# Substitutions in a minibinder against YfiY

The target is the putative siderophore-binding lipoprotein YfiY.

Target sequence: MLRSLTLAVLSLSAAAAVAQDYPLTVEHAFGQTTLDARPERIASVGWANHEVPLALGVVPVGFAMANWGDDDGDGLLPWVTARLDELDAETPVLFDEGDGVDFEAVAATDPDVILAAYSGISRTDYETLSQIAPVIAYPEAAWTTTWREMIRQNALGIGMAEEGDQLIETLEARIDDAVAEHPELKGETGMFVTHLDPRDLSTIGFYASADQRVQFLQDLGMAIPQAVRTASEAGHYSGRISAERVDLFDDVDVVVTYGDRARLDEMKENPLIAQFPAIARDAVVLLGNDSIGTAANPTPLSLGYVLDDYLQMLSTAAAK

Starting binder sequence: MKEKIKKWLRNQVRNNPQTAHISEETIDEFADILSGIFPEDEVDEHPKEIRKEFRKLLKEYFR

Co-folded model of the target and the binder:
Amino acid sequence: MLRSLTLAVLSLSAAAAVAQDYPLTVEHAFGQTTLDARPERIASVGWANHEVPLALGVVPVGFAMANWGDDDGDGLLPWVTARLDELDAETPVLFDEGDGVDFEAVAATDPDVILAAYSGISRTDYETLSQIAPVIAYPEAAWTTTWREMIRQNALGIGMAEEGDQLIETLEARIDDAVAEHPELKGETGMFVTHLDPRDLSTIGFYASADQRVQFLQDLGMAIPQAVRTASEAGHYSGRISAERVDLFDDVDVVVTYGDRARLDEMKENPLIAQFPAIARDAVVLLGNDSIGTAANPTPLSLGYVLDDYLQMLSTAAAK
Amino acid sequence: MKEKIKKWLRNQVRNNPQTAHISEETIDEFADILSGIFPEDEVDEHPKEIRKEFRKLLKEYFR
């Protein structure tokens, strides 16, 4: 599905580069990584870290293949393919992470730096990768890195910190412009239900503000309802509430969740789920294992690809 | 019997941001299903077949 975006929106003007002083130290959850010089050969592991050098016009020597949202099976998400085409680049080596980090495949690319700012790497993984090249790990914890932090951390790790800051500003302006087209969403509350589990509908699980899916809803001008706020203030990544307490969701205007129409209709036969007011109104955005569903967890290149369509889906749900 | 499959599943879940939230309870249920298909030692010997079945479980989980 290649019809929705001109890549000109994702193109960046390189500002005049500000040379970074070396050695450069990058802080992260495992300690610090020191780079002796600007890296030339960039590899990435985990999710979407390669999108940062690509957004900044640098083609990695290898990166992890997509294992989600890749309907055509070539290991590339549509916005990555589009960016490689814009750069007139061939597809680099793709790492299969089906069994975790493929250390041998990474080593074979002979990288100068390994980007892992959005990843699930363990300390053992970090230490093993560090024997290959300096590793730019996540700032705080596995899978908690926001798209802004992905840009800051990875751009710093490739010696392009100022260009990374400019990229963040460009993407924030793009978001603001798109949001301005949807004033009806301002102040509407959004709740991202992790999944209505067909095997156990006794609880409703949802993401909290530490998850970047929820942060993205807030970037799009939506408010968070009380249940999400309570879980977020308690420091939780997610929350679960008994389906017998769906009265706690009276202030939810829009539900976002994974699933299709048939599954949602089946689940609405449950008397407790049927009393969830937003679900009863059909104020639901249904996300699939496709490009829009994948990009609801935003990344540097996916934002421009998904923004208009996601806002329209949210606006449609909010009108119910 | 299913402990090796369960350890493998936990690693798969934790290596993808779309699945990282999946609970240990759901992992245990997936392990029961996969243990009915694969002998406990085949995790290391048939990685593509196990990944294919796991992706089917994920597709149904997220439908």

Every structure and binding effect described here is a model's prediction, presumably reasonable but not measured.

## The ends of the binder's outer helices

The first candidate, Asn11Arg + Phe62Tyr, is predicted to strengthen binding and becomes the working design. Tyr62, on the binder's third helix, keeps the phenylalanine's packing against the target's Trp68 and Tyr258 and adds His195. On the first helix, Arg11 loses the asparagine's hydrogen bond to the backbone of target Asp99. The wider packing plausibly explains the gain, though neither substitution is tested alone.

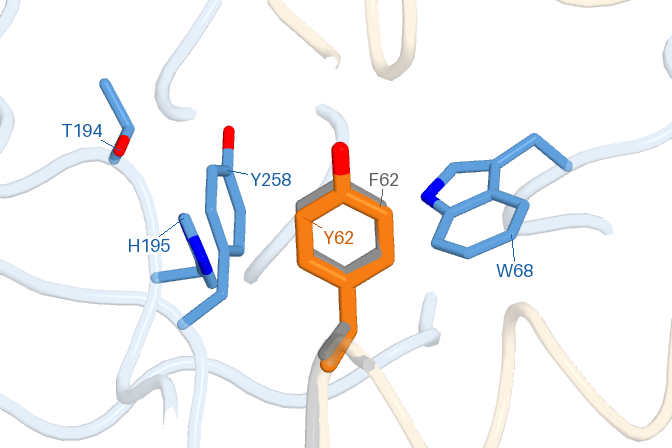
Phe62Tyr near target Trp68, His195 and Tyr258, with the old side chain gray, the new one orange and target residues blue. These views use one predicted model apiece and draw its polar contacts as dashes; the text follows the consensus of the predictions, so the two can differ.

## The loop after the first helix

With Arg14Lys + Gln18Asn, predicted binding is weaker. Lys14 preserves the backbone hydrogen bond to target Trp143. Gln18 packs against the target's Trp68 and Tyr258 and hydrogen-bonds to the latter, whereas the shorter Asn18 keeps Trp68 and bonds to Arg213 instead. Losing Tyr258 may be the cost.

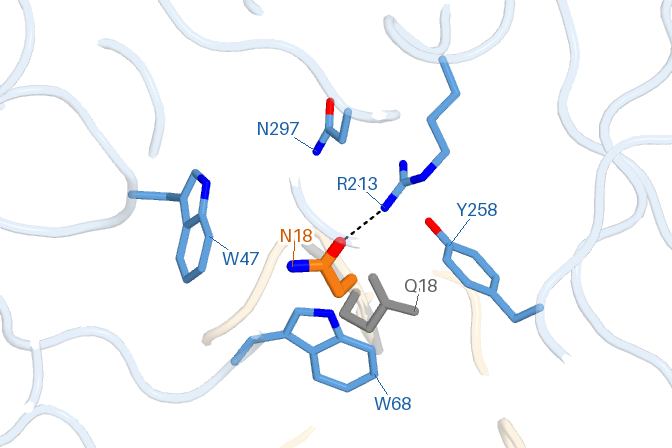
Gln18Asn among target Trp47, Trp68, Arg213 and Tyr258.

Gln18Glu makes the binder far less likely to bind, by the model, which finds no reliable placement for it. Glutamate has nearly the shape of glutamine, so the probable difficulty is burying a charge against the target's aromatic rings.

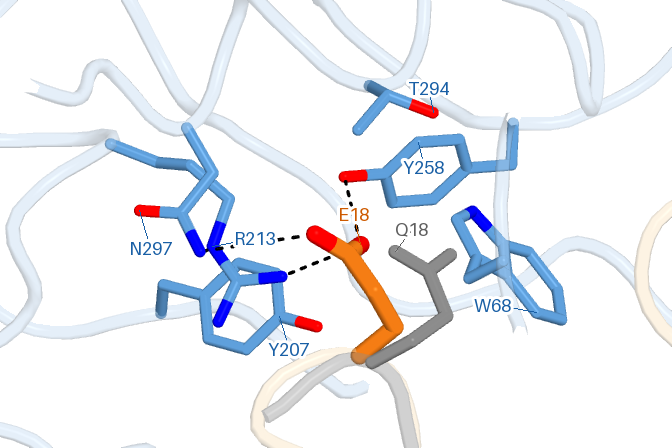
Gln18Glu near target Trp68, Arg213 and Tyr258.

Gln18Phe is predicted to strengthen binding and enters the working design. The ring gives up the hydrogen bond to target Tyr258 but still packs against that residue and Trp68, and now reaches Trp47, Thr294 and Asn297. Filling this largely aromatic pocket appears to be worth more than the polar bond.

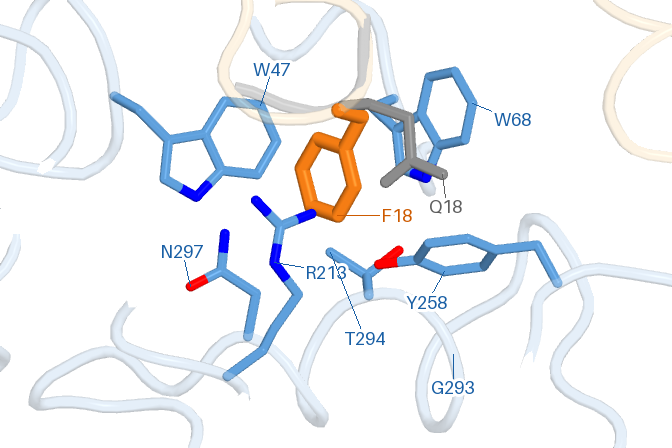
Gln18Phe among target Trp47, Trp68, Tyr258, Thr294 and Asn297.

Predicted binding is much weaker for Asn15Ile + Pro17Met + Tyr61Ile. Ile15 adds packing on the target's Asp99 and Gly100. Met17 retains the proline's contacts with target Trp47, Tyr118 and Trp143 but loses its backbone hydrogen bond to Arg213, and takes over the Asn297 contact from binder Phe18. Ile61 loses the tyrosine's hydrogen bond to target His195. Proline may hold the loop in shape, but any of the three substitutions could contribute.

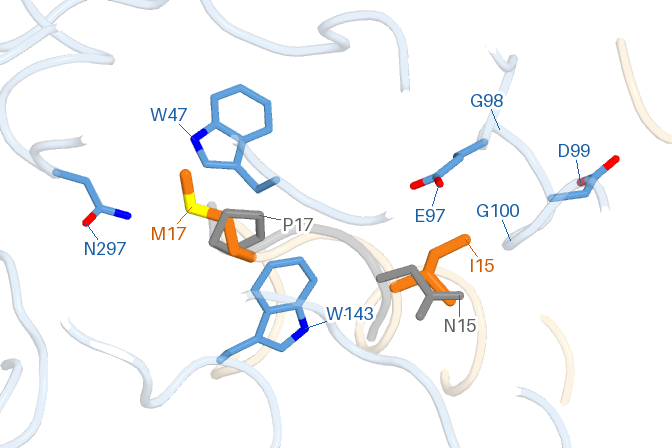
Pro17Met and Asn15Ile near target Trp47, Asp99, Gly100, Trp143 and Asn297.

## The aromatic pocket and the charged rim

Phe18Leu + Glu25Asp + Arg63Gln is predicted to weaken binding greatly. The smaller Leu18 no longer reaches the target's Tyr258 or Asn297, and Asp25 leaves a negative charge beside target Asp200. Gln63 loses the salt bridge to target Asp260, while binder Glu60 loses its bridge to target Arg263. An underfilled pocket and lost charge pairs may both matter.

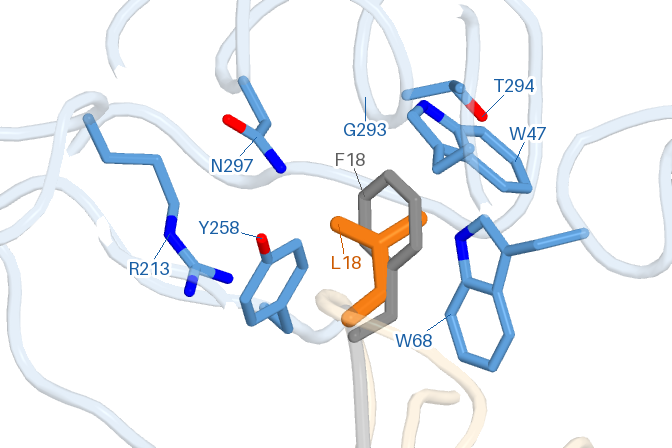
Phe18Leu among target Trp47, Trp68, Tyr258 and Asn297.

Phe18Met + Arg51Lys + Glu60Lys is also far less likely to bind, by the model. Flexible Met18 misses target Trp47. Lys60 replaces a salt bridge to target Arg263 with a like charge that hardly makes contact. Lys51 pairs with both Asp96 and Asp99 of the target, one more partner than the arginine has, so positions 18 and 60 are the likelier causes.

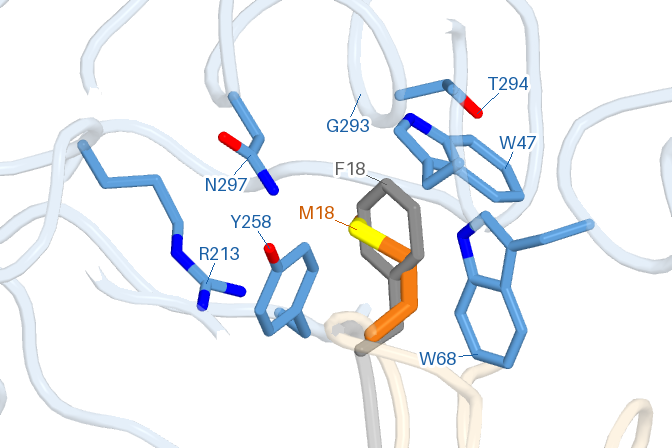
Phe18Met among target Trp47, Trp68, Tyr258 and Thr294.

For Gln12Asn + Ala20Ile + Arg63Gln, predicted binding is weaker. Asn12 gains a hydrogen bond to the backbone of target Gly98, and Ile20 rests on target Trp143 as alanine does. Gln63, however, loses both the salt bridge and the backbone bond to target Asp260. Binder Glu60 again loses its bridge to target Arg263, suggesting that Arg63 helps seat this end of the binder.

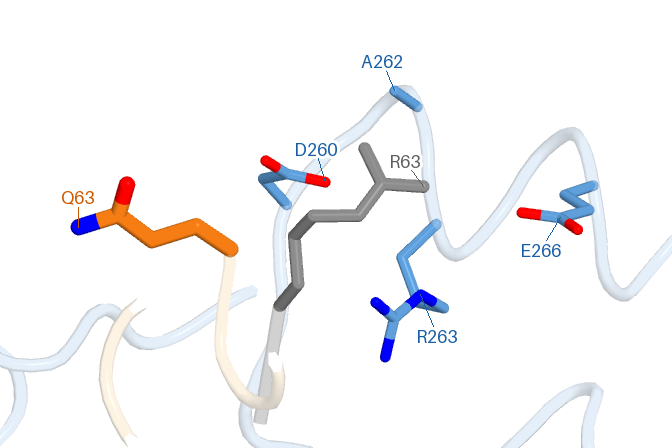
Arg63Gln beside target Asp260 and Arg263.

## The target's acidic loop

Ala20Ile + Glu25Ser + Arg51His is predicted to weaken binding. Ser25 removes the like charge beside target Asp200, and His51 keeps the packing on target Gly98 but drops the salt bridge to Asp96. That loss may count. So may Ile20, which has now appeared in two unfavorable candidates without gaining a new partner.

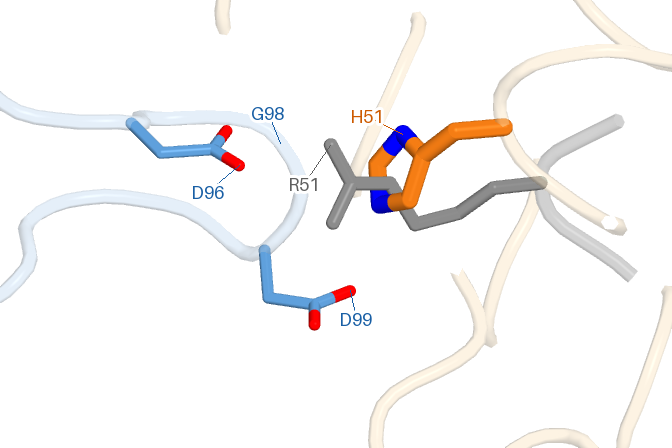
Arg51His beside target Asp96, Gly98 and Asp99.

Gln12Met + Pro47Lys + Phe54Tyr is more likely to bind, by the model, and all three are carried forward. Met12 packs on the target's Gly98 and Asp99, which glutamine only grazes. Lys47 forms a salt bridge to Asp99 where proline has no steady contact, and binder Trp8 now packs there too. Position 54 stays off the target. Closer coverage of the acidic loop is a reasonable explanation.

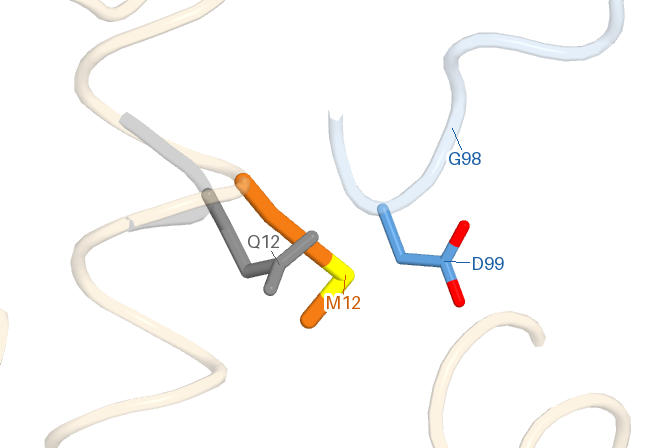
Gln12Met against target Gly98 and Asp99.

## The margins of the interface

Ser23Asp is predicted to weaken binding sharply, leaving the model without a dependable binding arrangement. Ser23 lies in the binder's loop and has no steady partner on the target, so the contacts do not explain the result.

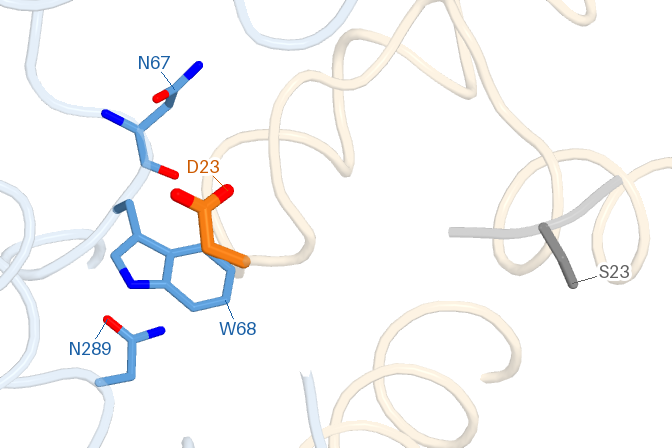
Ser23Asp, overlaid on the earlier design's pose, near target Asn67, Trp68 and Asn289.

Glu42Thr leaves predicted binding about the same and is not kept. Neither side chain at this loop position steadily touches the target.

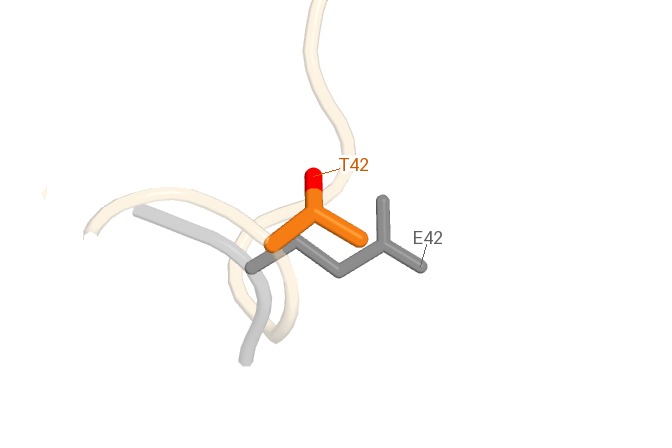
Glu42Thr, with no target residue close enough to draw.

His21Ala + Asp28Glu + Ser35Leu likewise makes little difference to predicted binding and is set aside. Positions 28 and 35, on the second helix, remain off the target. Ala21 still touches target Tyr207 but loses the histidine's hydrogen bond to it and its packing on Thr194, which suggests those interactions are dispensable.

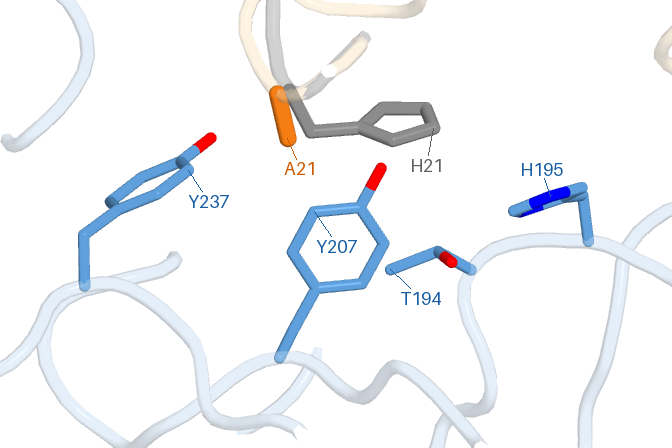
His21Ala near target Thr194, His195 and Tyr207.

Predicted binding is stronger with Trp8Leu + His21Ala + Arg51Glu, which becomes the working design. Leu8 packs on target Asp99 as tryptophan does, and Ala21 only brushes the target. Glu51 trades a salt bridge to target Asp96 for a like charge nearby, ordinarily a penalty, but binder Lys48 takes up the pairing. That may compensate, although the contacts do not clearly account for a gain.

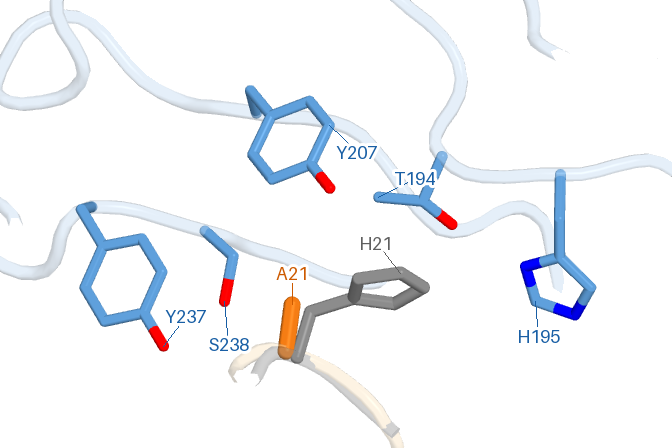
His21Ala near target Tyr207, Tyr237 and Ser238.

## The central loop and the third helix

Pro17Met + Arg55Tyr + Tyr62Phe is predicted to weaken binding greatly. Met17 again loses the backbone bond to target Arg213 and takes the Asn297 contact from binder Phe18. Phe62 gives up target His195, and position 55 remains marginal. The recurring pattern points to Pro17 as important, though it is never replaced alone.

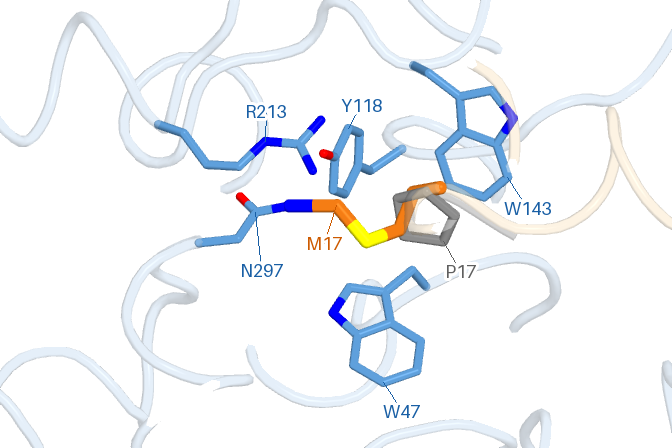
Pro17Met among target Trp47, Tyr118, Trp143 and Arg213.

With Phe18Trp, predicted binding is weaker. Tryptophan touches the same target residues as phenylalanine and even adds a hydrogen bond to Tyr258. The contacts show no cause, but the larger ring may fit the pocket less comfortably.

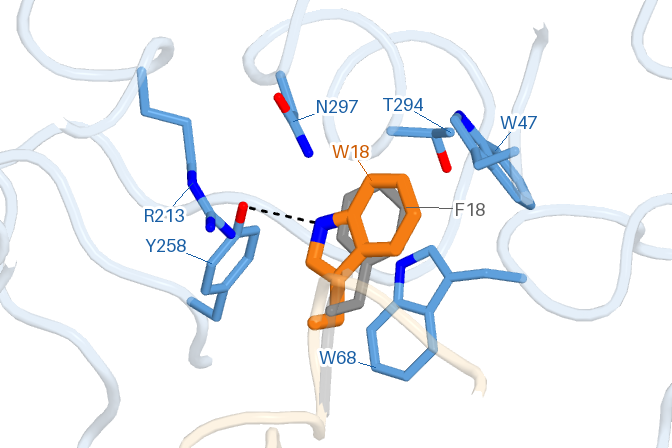
Phe18Trp among target Trp47, Trp68, Tyr258 and Asn297.

Asn16Asp + Arg55Val + Glu60Asp is less likely to bind, by the model. Asp60 keeps the bonds to target Arg263 and adds a salt bridge to Arg199, while Val55 loses only glancing contacts. Asp16 forfeits the hydrogen bond to target Asn67, making it the most evident suspect.

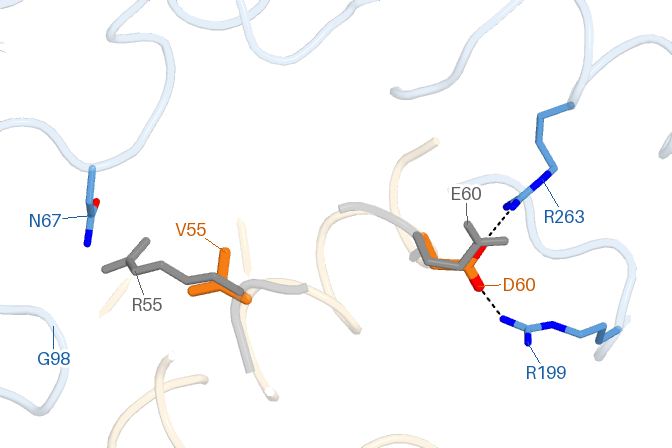
Glu60Asp and Arg55Val near target Asn67, Gly98, Arg199 and Arg263.

## What the target favors

The best design overall carries Trp8Leu + Asn11Arg + Gln12Met + Gln18Phe + His21Ala + Pro47Lys + Arg51Glu + Phe54Tyr + Phe62Tyr. Its predicted binding is far stronger than that of the starting design, and its modelled interface is confident.

Final binder sequence: MKEKIKKLLRRMVRNNPFTAAISEETIDEFADILSGIFPEDEVDEHKKEIEKEYRKLLKEYYR

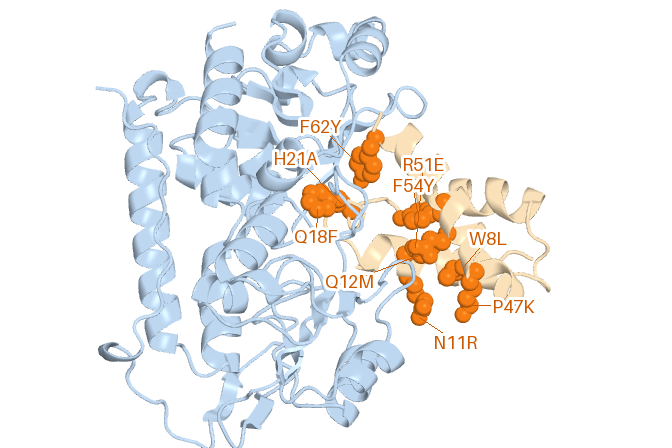
The final complex, with the target pale blue, the binder pale orange and side chains that differ from the start as orange spheres.

The predictions most clearly favor phenylalanine at binder position 18, filling the target pocket lined by Trp47, Trp68 and Tyr258. Evidence from combined substitutions supports keeping the binder's Pro17 against target Trp143 and Arg213, its Asn16 bonded to Asn67, and a small residue at 20. On the third helix, the model favors tyrosines at 61 and 62 against target His195 and an acidic residue at 60 facing Arg263, followed by arginine at 63. The target's Asp96–Asp99 loop appears to suit nonpolar packing from binder positions 8 and 12 with a positive partner nearby, which need not come from position 51.

The predictions argue against glutamate or tryptophan at binder position 18 and aspartate at 23. With less certainty, they also disfavor asparagine, leucine or methionine at 18, methionine at 17, lysine at 60 and glutamine at 63.